Scientist: The starting design is an antibody Fv against a DUF2158 domain-containing protein from Burkholderiaceae. How does it sit?

Target: MTATTSQQEQQGDIVPHTTPYQTGDVFRLKSGGRPMTATWVGPVAFAPGIWLICEWFDASGKPQQGMFDAATLEPIVHA

Starting design: VH: QVQLQESGPGLVAPSQSLSITCTVSGFSSTGYIVNWVRQPPGKGLEWLGMIFGEGLTNYNSALKSRLSISKDNSKSQVFLKMNSLHTDDTARYYCARFLLRKKRYWGQGTTLTVSS VL: DIVLTQSPASLSASVGETVTITCRASGNINGYLAWYQQKQGKSPQLLVYSASNLADGVPSRFSGSGSGTQYSLKINSLQPEDFGSYYCQHDNPIPMTFGGGTKLEIK

A model of the two together, with the target as the first chain:
Amino acid sequence: MTATTSQQEQQGDIVPHTTPYQTGDVFRLKSGGRPMTATWVGPVAFAPGIWLICEWFDASGKPQQGMFDAATLEPIVHA
Amino acid sequence: QVQLQESGPGLVAPSQSLSITCTVSGFSSTGYIVNWVRQPPGKGLEWLGMIFGEGLTNYNSALKSRLSISKDNSKSQVFLKMNSLHTDDTARYYCARFLLRKKRYWGQGTTLTVSS
Amino acid sequence: DIVLTQSPASLSASVGETVTITCRASGNINGYLAWYQQKQGKSPQLLVYSASNLADGVPSRFSGSGSGTQYSLKINSLQPEDFGSYYCQHDNPIPMTFGGGTKLEIK
Repeated sequence: MTATTSQQEQQGDIVPHTTPYQTGDVFRLKSGGRPMTATWVGPVAFAPGIWLICEWFDASGKPQQGMFDAATLEPIVHA
Repeated sequence: QVQLQESGPGLVAPSQSLSITCTVSGFSSTGYIVNWVRQPPGKGLEWLGMIFGEGLTNYNSALKSRLSISKDNSKSQVFLKMNSLHTDDTARYYCARFLLRKKRYWGQGTTLTVSS
Repeated sequence: DIVLTQSPASLSASVGETVTITCRASGNINGYLAWYQQKQGKSPQLLVYSASNLADGVPSRFSGSGSGTQYSLKINSLQPEDFGSYYCQHDNPIPMTFGGGTKLEIK
């Protein structure tokens, strides 16, 4: 738990308790796939919602990058 | 290794259209974000736009009415098209892949001269 | 769109000196700032990413700092190979933009 502003605490918690999309977090497509590390989180000019740029290495060890609607991703926990 | 190579016409007359091809090797083409950047002689770098793996594009606001970026994943190629050329479009044109944390891969660039 | 203002536009310095180049953003870019070095006739080469992280192979005499809207590249103990042009670039929000550049000449 991190401290919030005192005004938000007095008025109750109107901000979501979790922020599921941070750089450094690991995700995969909800449809399945390999783990990907988020390196960018933000809006894009002509599409709604939160978007992530993720990076990973393919089976041959080469760097890969893609941009994803956050709604298509699920977080994964590193073992 | 990742390589990007630009190829284009070199010289084009004013009012004509530009088509430059970026060939990407060393990677699968479907998961890549490709950027286009140009640099007029003796001047700074100007970002032109990008294309995402799914074909979504974003463009430099001042140029977007004249730009089109597309890709052919089966050939690992990305295309920059620009209409209504004038002499101010003379520049070296780069394609680049930005892994935003550690690595940025740039082609060597190809020079376009717009002249009669 | 975010405008990046680099200062100075040009700079002359001697080998062994320390120089600082600044990049000011017209809005908060939250540390999403890169620095490039470009030699005449060559493609840009990444020096710093995420404001302060050195790219692989970059000498430790280069350092980046800053947050919010104010960023700097510092070069300690200039070497002859450090002359060229330097650019900042932000990549959040999209669309990305470059600073106007700084030309560094070595005496």

Colleague: It has no reliable placement on the target. All structures and binding effects here are computed predictions, not experimental findings. Numbering is sequential along each chain.

Scientist: The first trial combines VH I33T with VL D91Y and I94T, at positions without dependable contacts. Is predicted binding up, down or flat?

Colleague: Down. The pose remains uncertain, so contacts cannot explain why. The starting design stays as the parent sequence, the best so far.

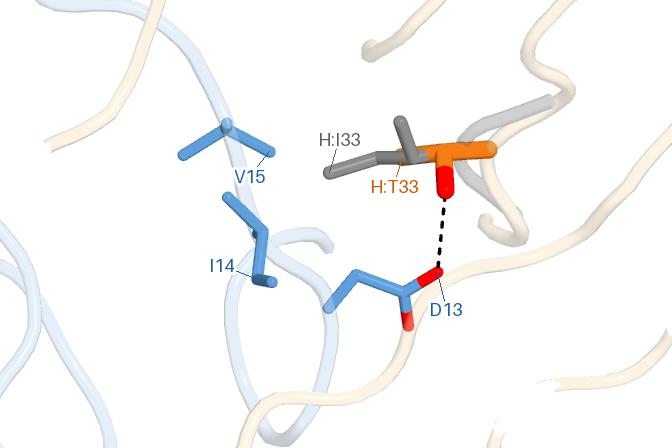
VH I33T near target D13, I14 and V15, with the old side chain gray, the new orange and the target blue. Each close-up shows one of several predicted models, with close polar atoms joined by dashes; a bond that most other predictions lack is treated as absent in the text.

Scientist: Do VH S28L, L99G and R101L, also lacking known partners, improve predicted affinity?

Colleague: No, it drops, again without a trustworthy pose to interpret.

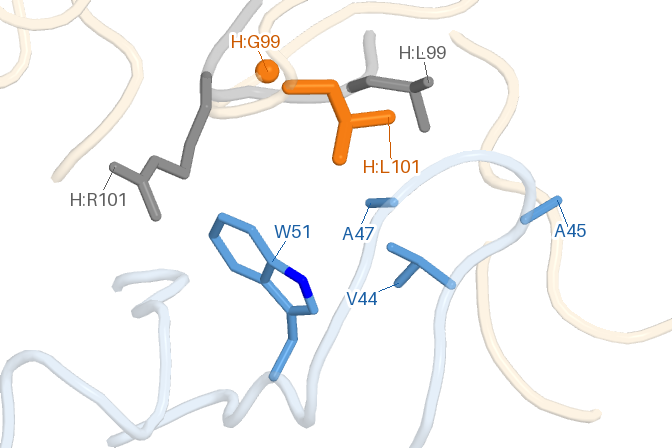
VH R101L and L99G near target V44, A45, A47 and W51.

Scientist: VL Y32, in CDR-L1, has no established contact either. True or false: Y32K boosts predicted affinity.

Colleague: True, it rises greatly, and K32 enters the parent sequence. A defined pose appears, with the lysine hydrogen-bonding to the backbone of target V41. Its long, flexible donor may anchor the Fv against that strand.

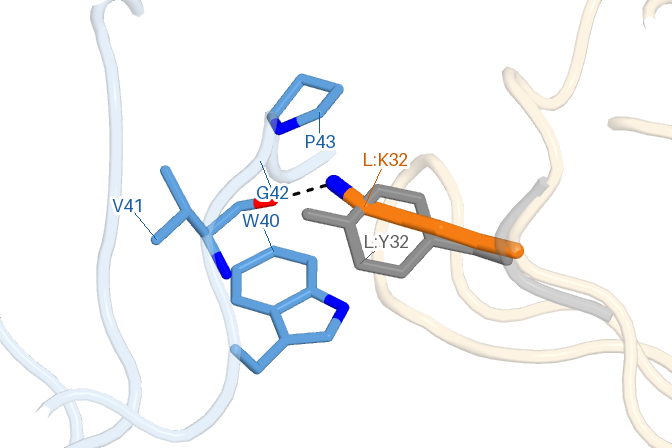
VL Y32K beside target W40, V41, G42 and P43.

Scientist: Next are VH R97Q and R101W with VL N92L. R97 grazes target Q65, R101 brushes target T23 and T39, and N92 rests on target P43. Which way does the prediction move?

Colleague: Far down, and the pose becomes unreliable. Losing two charges while adding hydrophobic groups may disturb the interface edge, but no edit is isolated.

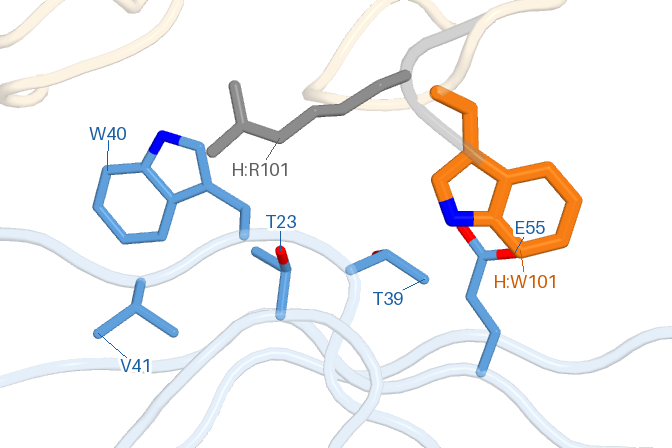
VH R101W overlaid on the parent's pose near target T23, T39 and E55.

Scientist: VH S28 hydrogen-bonds to target P63 and Q64, VH N58 contacts target F46, and VL P93 lies against target P43 and V44. Do S28K, N58F and P93G improve modelled affinity?

Colleague: No, it drops sharply, with no dependable pose. Larger VH side chains might crowd the site, or glycine might loosen CDR-L3.

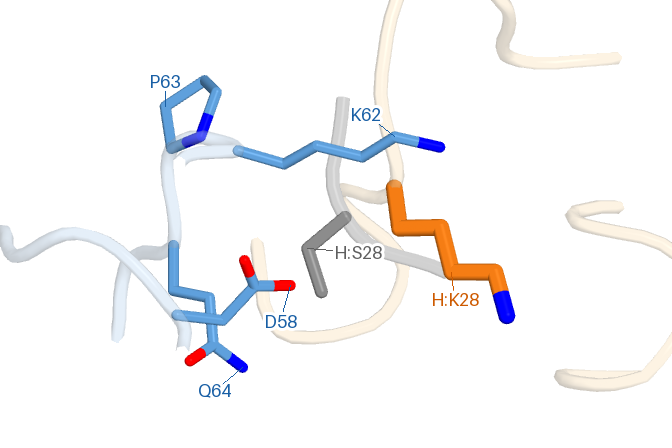
VH S28K overlaid on the parent's pose near target D58, K62, P63 and Q64.

Scientist: VH I33 meets target I53, Q65 and M67. VL I94 meets target W40 and M67 and pairs backbones with P43 and A45, while VH R101 makes its glancing contacts. True or false: I33F, R101P and I94T boost predicted affinity.

Colleague: False; it falls steeply and the placement is lost. Both isoleucines touch hydrophobic residues, where a bulky ring or polar threonine may fit poorly. Proline could also distort CDR-H3.

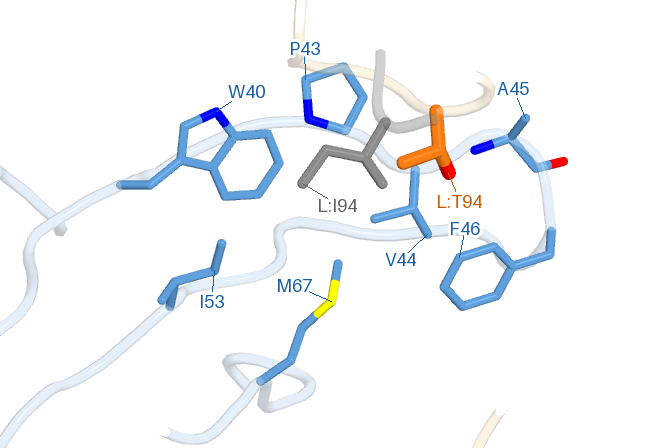
VL I94T overlaid on the parent's pose near target W40, P43, A45 and M67.

Scientist: In VH, F27 touches target P63, Y32 pairs backbones with target Q65, and L99 contacts target E55 and Q65. With F27I, Y32N and L99R, is predicted binding up, down or flat?

Colleague: About flat, so the parent sequence stays. I27 keeps the P63 contact, while N32 and R99 only skim their partners. The arginine shows no salt bridge to E55, despite their opposite charges.

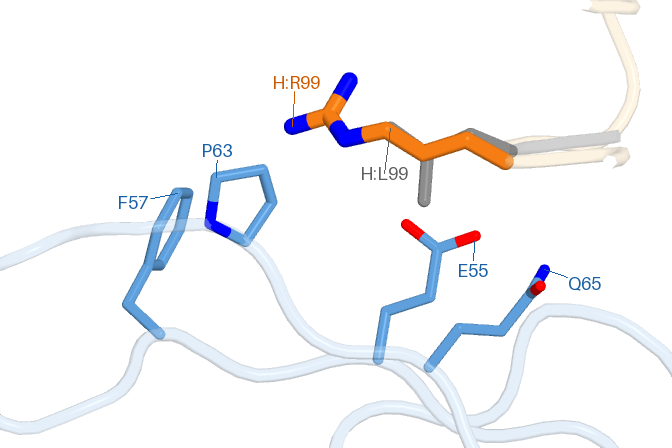
VH L99R beside target E55, F57, P63 and Q65.

Scientist: VL P95 just brushes target A45. Does P95V improve predicted affinity?

Colleague: No, it drops greatly, leaving the pose uncertain. With so little direct contact, the proline probably matters by shaping CDR-L3 and positioning neighboring I94.

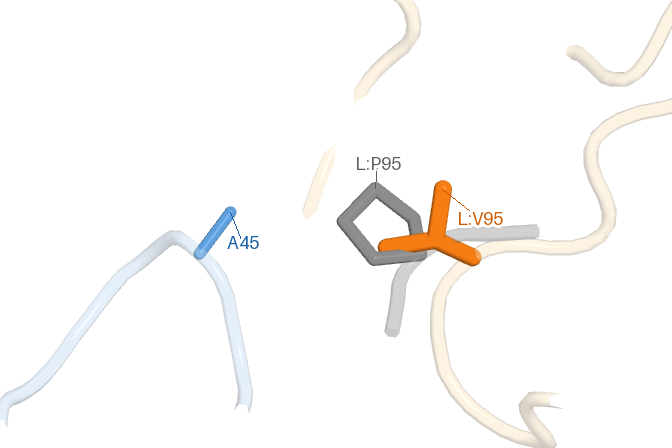
VL P95V overlaid on the parent's pose near target A45.

Scientist: VH F52, in CDR-H2, sits against target F46 and M67. True or false: F52W boosts modelled affinity.

Colleague: True, it goes up, and W52 is carried forward. It keeps both partners and reaches target W51. VH M50 also gains target M67, VL P93 gains A45, and VL I94 gains I53. The broader ring seems to fill out this hydrophobic patch.

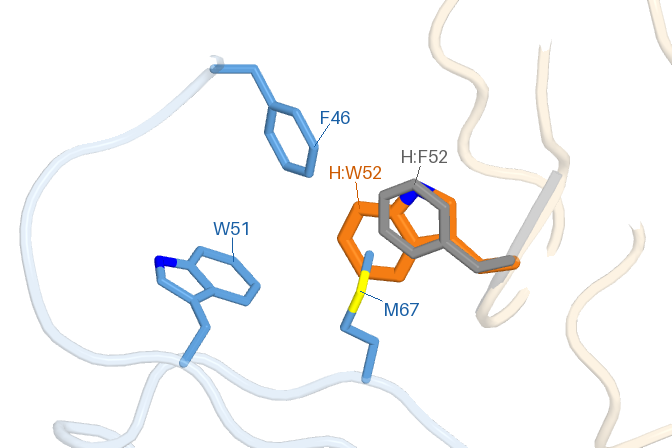
VH F52W beside target F46, W51 and M67.

Scientist: Now come VH W52I and N58S with VL I94T. W52 and I94 hold that patch, and N58 touches target F46. Where does predicted binding go?

Colleague: Far down, and the pose shifts. S58 still touches F46, but I52 loses it. T94 touches only target V44, giving up the backbone bonds, and CDR-H1 rearranges its contacts. Smaller side chains probably underfill the patch.

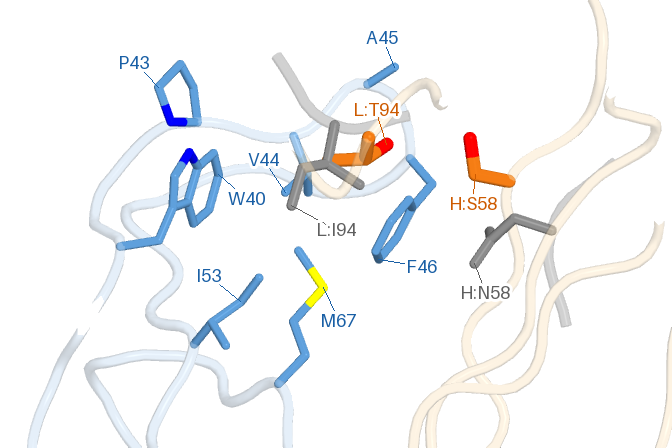
VL I94T and VH N58S near target W40, V44, F46 and M67.

Scientist: VL I94 contacts target W40, I53 and M67, with backbone bonds to P43 and A45. Does I94M alone improve predicted affinity?

Colleague: No, it drops sharply. Methionine keeps those bonds but trades M67 for target V44. VH W52 gains a bond to M67's backbone, while VH S28 and T30 lose bonds to target P63 and Q64. Isoleucine's branched shape seems to matter beyond its hydrophobicity.

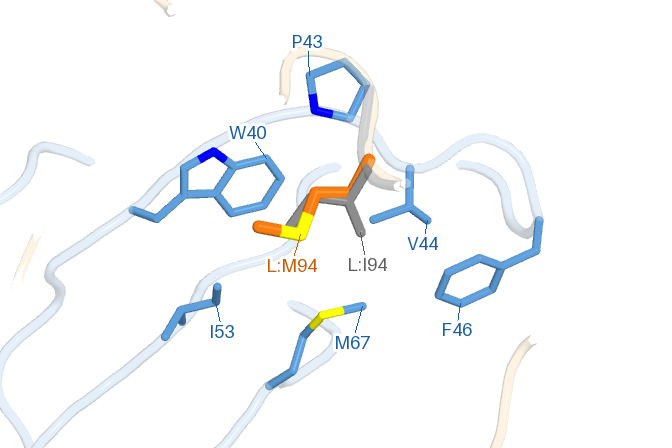
VL I94M among target W40, V44, I53 and M67.

Scientist: VH T30 hydrogen-bonds to target Q64, VH G31 pairs backbones with target Q65, and VL N92 touches target P43. True or false: T30P, G31F and N92S boost predicted affinity.

Colleague: False; it plunges, and no clear pose survives. Proline removes a hydroxyl, and replacing glycine may hinder CDR-H1's close approach, though N92S could contribute too.

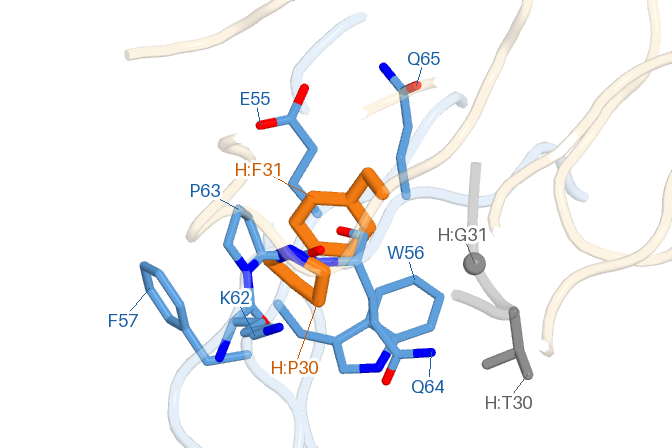
VH G31F and T30P overlaid on the parent's pose near target P63, Q64 and Q65.

Scientist: VH I33 contacts target I53 and Q65, VH L99 contacts target E55, and VL I94 occupies its hydrophobic patch. With I33Y, L99H and I94M, is predicted binding up, down or flat?

Colleague: Far down, without a reliable placement. I94M is already costly alone, so this says little about the other two.

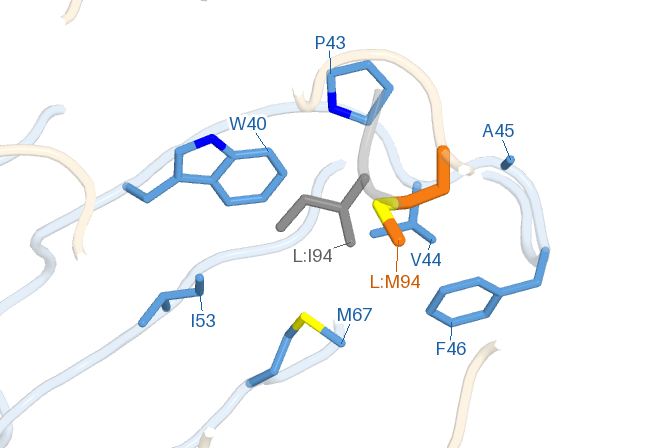
VL I94M overlaid on the parent's pose near target W40, I53 and M67.

Scientist: VH L100, in CDR-H3, leans on target E55 and hydrogen-bonds to it through its backbone. Does L100R improve modelled affinity?

Colleague: No, it drops greatly. Arginine loses both interactions and merely grazes target T39, while VH M50 loses target M67. Holding the loop's backbone near E55 apparently matters more than offering an opposite charge.

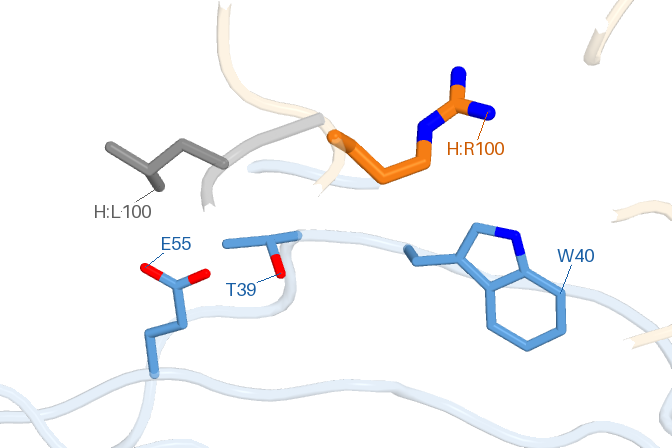
VH L100R near target T39, W40 and E55.

Scientist: In VH, S28 hydrogen-bonds to target D58, P63 and Q64, F98's backbone bonds to target Q65, and L99 touches target E55. True or false: S28V, F98R and L99F boost predicted affinity.

Colleague: True, it rises, and all three join the parent sequence. R98 keeps the Q65 bond and adds one to target T39's backbone, while F99 spans E55 and P63. V28 only brushes Q64, which VH S29 now bonds to instead of T30. The CDR-H3 gains may outweigh the bonds lost in CDR-H1, but no edit earns individual credit.

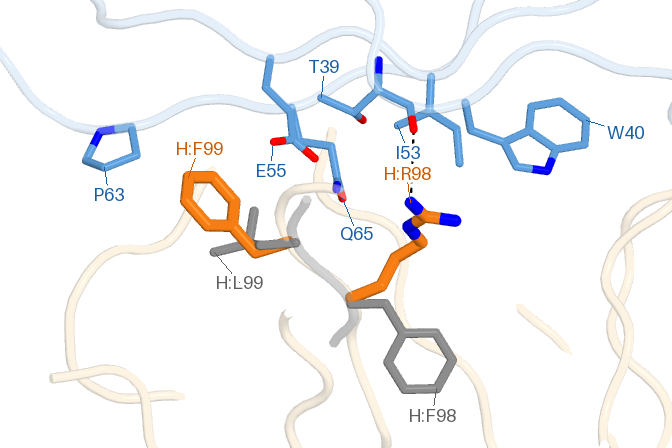
VH F98R and L99F near target T39, E55, P63 and Q65.

Scientist: Next are VH Y32V, N58A and R97I. Y32 lies against target Q64 and Q65, N58 touches target F46, and R97 has no steady partner. Which way does the prediction move?

Colleague: Up, and all three are kept. A58 retains F46, while V32 and I97 only graze Q65. VH V28 gains target D58 and a backbone bond to P63, and VH F27 reaches Q65, though VH S29 loses Q64 and VH W52 loses target W51. Smaller side chains may let CDR-H1 settle along the strand.

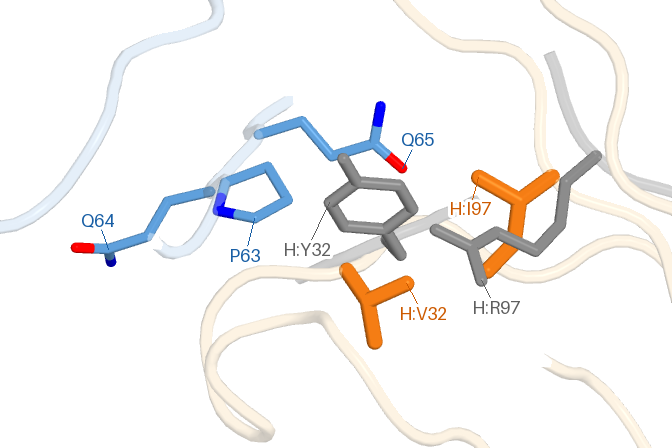
VH Y32V and R97I beside target P63, Q64 and Q65.

Scientist: VH F27 touches target P63 and Q65. Does F27I improve predicted affinity?

Colleague: No, it holds about steady, and F27 stays. Isoleucine keeps only P63, and VH V32 takes over the backbone bond to Q65 from G31. The ring appears dispensable.

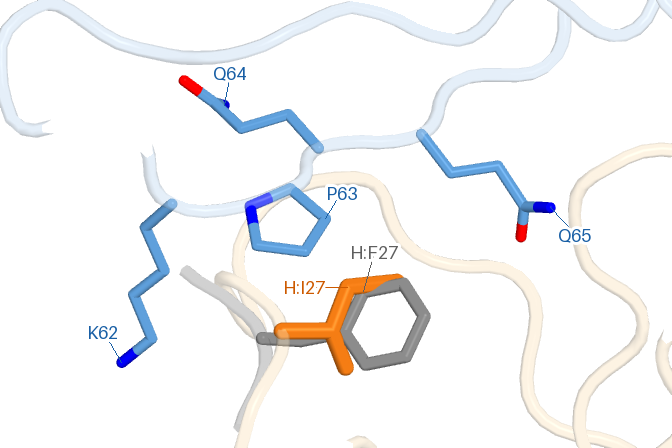
VH F27I beside target K62, P63, Q64 and Q65.

Scientist: Which design is best overall?

Colleague: The one carrying VL Y32K and VH S28V, Y32V, F52W, N58A, R97I, F98R and L99F. It is predicted to bind far better than the start, with a confidently modelled interface.

Final design: VH: QVQLQESGPGLVAPSQSLSITCTVSGFVSTGVIVNWVRQPPGKGLEWLGMIWGEGLTAYNSALKSRLSISKDNSKSQVFLKMNSLHTDDTARYYCAIRFLRKKRYWGQGTTLTVSS VL: DIVLTQSPASLSASVGETVTITCRASGNINGKLAWYQQKQGKSPQLLVYSASNLADGVPSRFSGSGSGTQYSLKINSLQPEDFGSYYCQHDNPIPMTFGGGTKLEIK

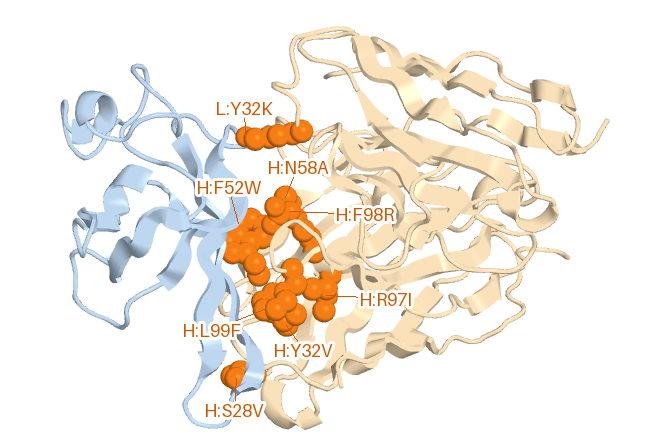
The final complex, with the target pale blue, the binder pale orange and side chains that differ from the start as orange spheres.

Scientist: What does this target want from a binder?

Colleague: The predictions favor hydrophobic packing alongside hydrogen bonds to the target's backbone. Target W40, F46, I53 and M67 suit a branched isoleucine at VL 94, likely positioned by P95, with a broad aromatic at VH 52 covering F46 and M67. Long donors at VL K32 and VH R98 reach the backbone of target V41 and T39. VH V28, G31 and I33 use their own backbones to hold target P63 and Q65, while VH F99 and L100 engage target E55. The last three VH positions edited together, 32, 58 and 97, accept smaller aliphatic side chains.

The predictions argue against methionine at VL 94, valine at VL 95 and arginine at VH 100. Aromatics at VH 31 or 33 and threonine at VL 94 also look unfavorable, though that evidence comes only from combined edits.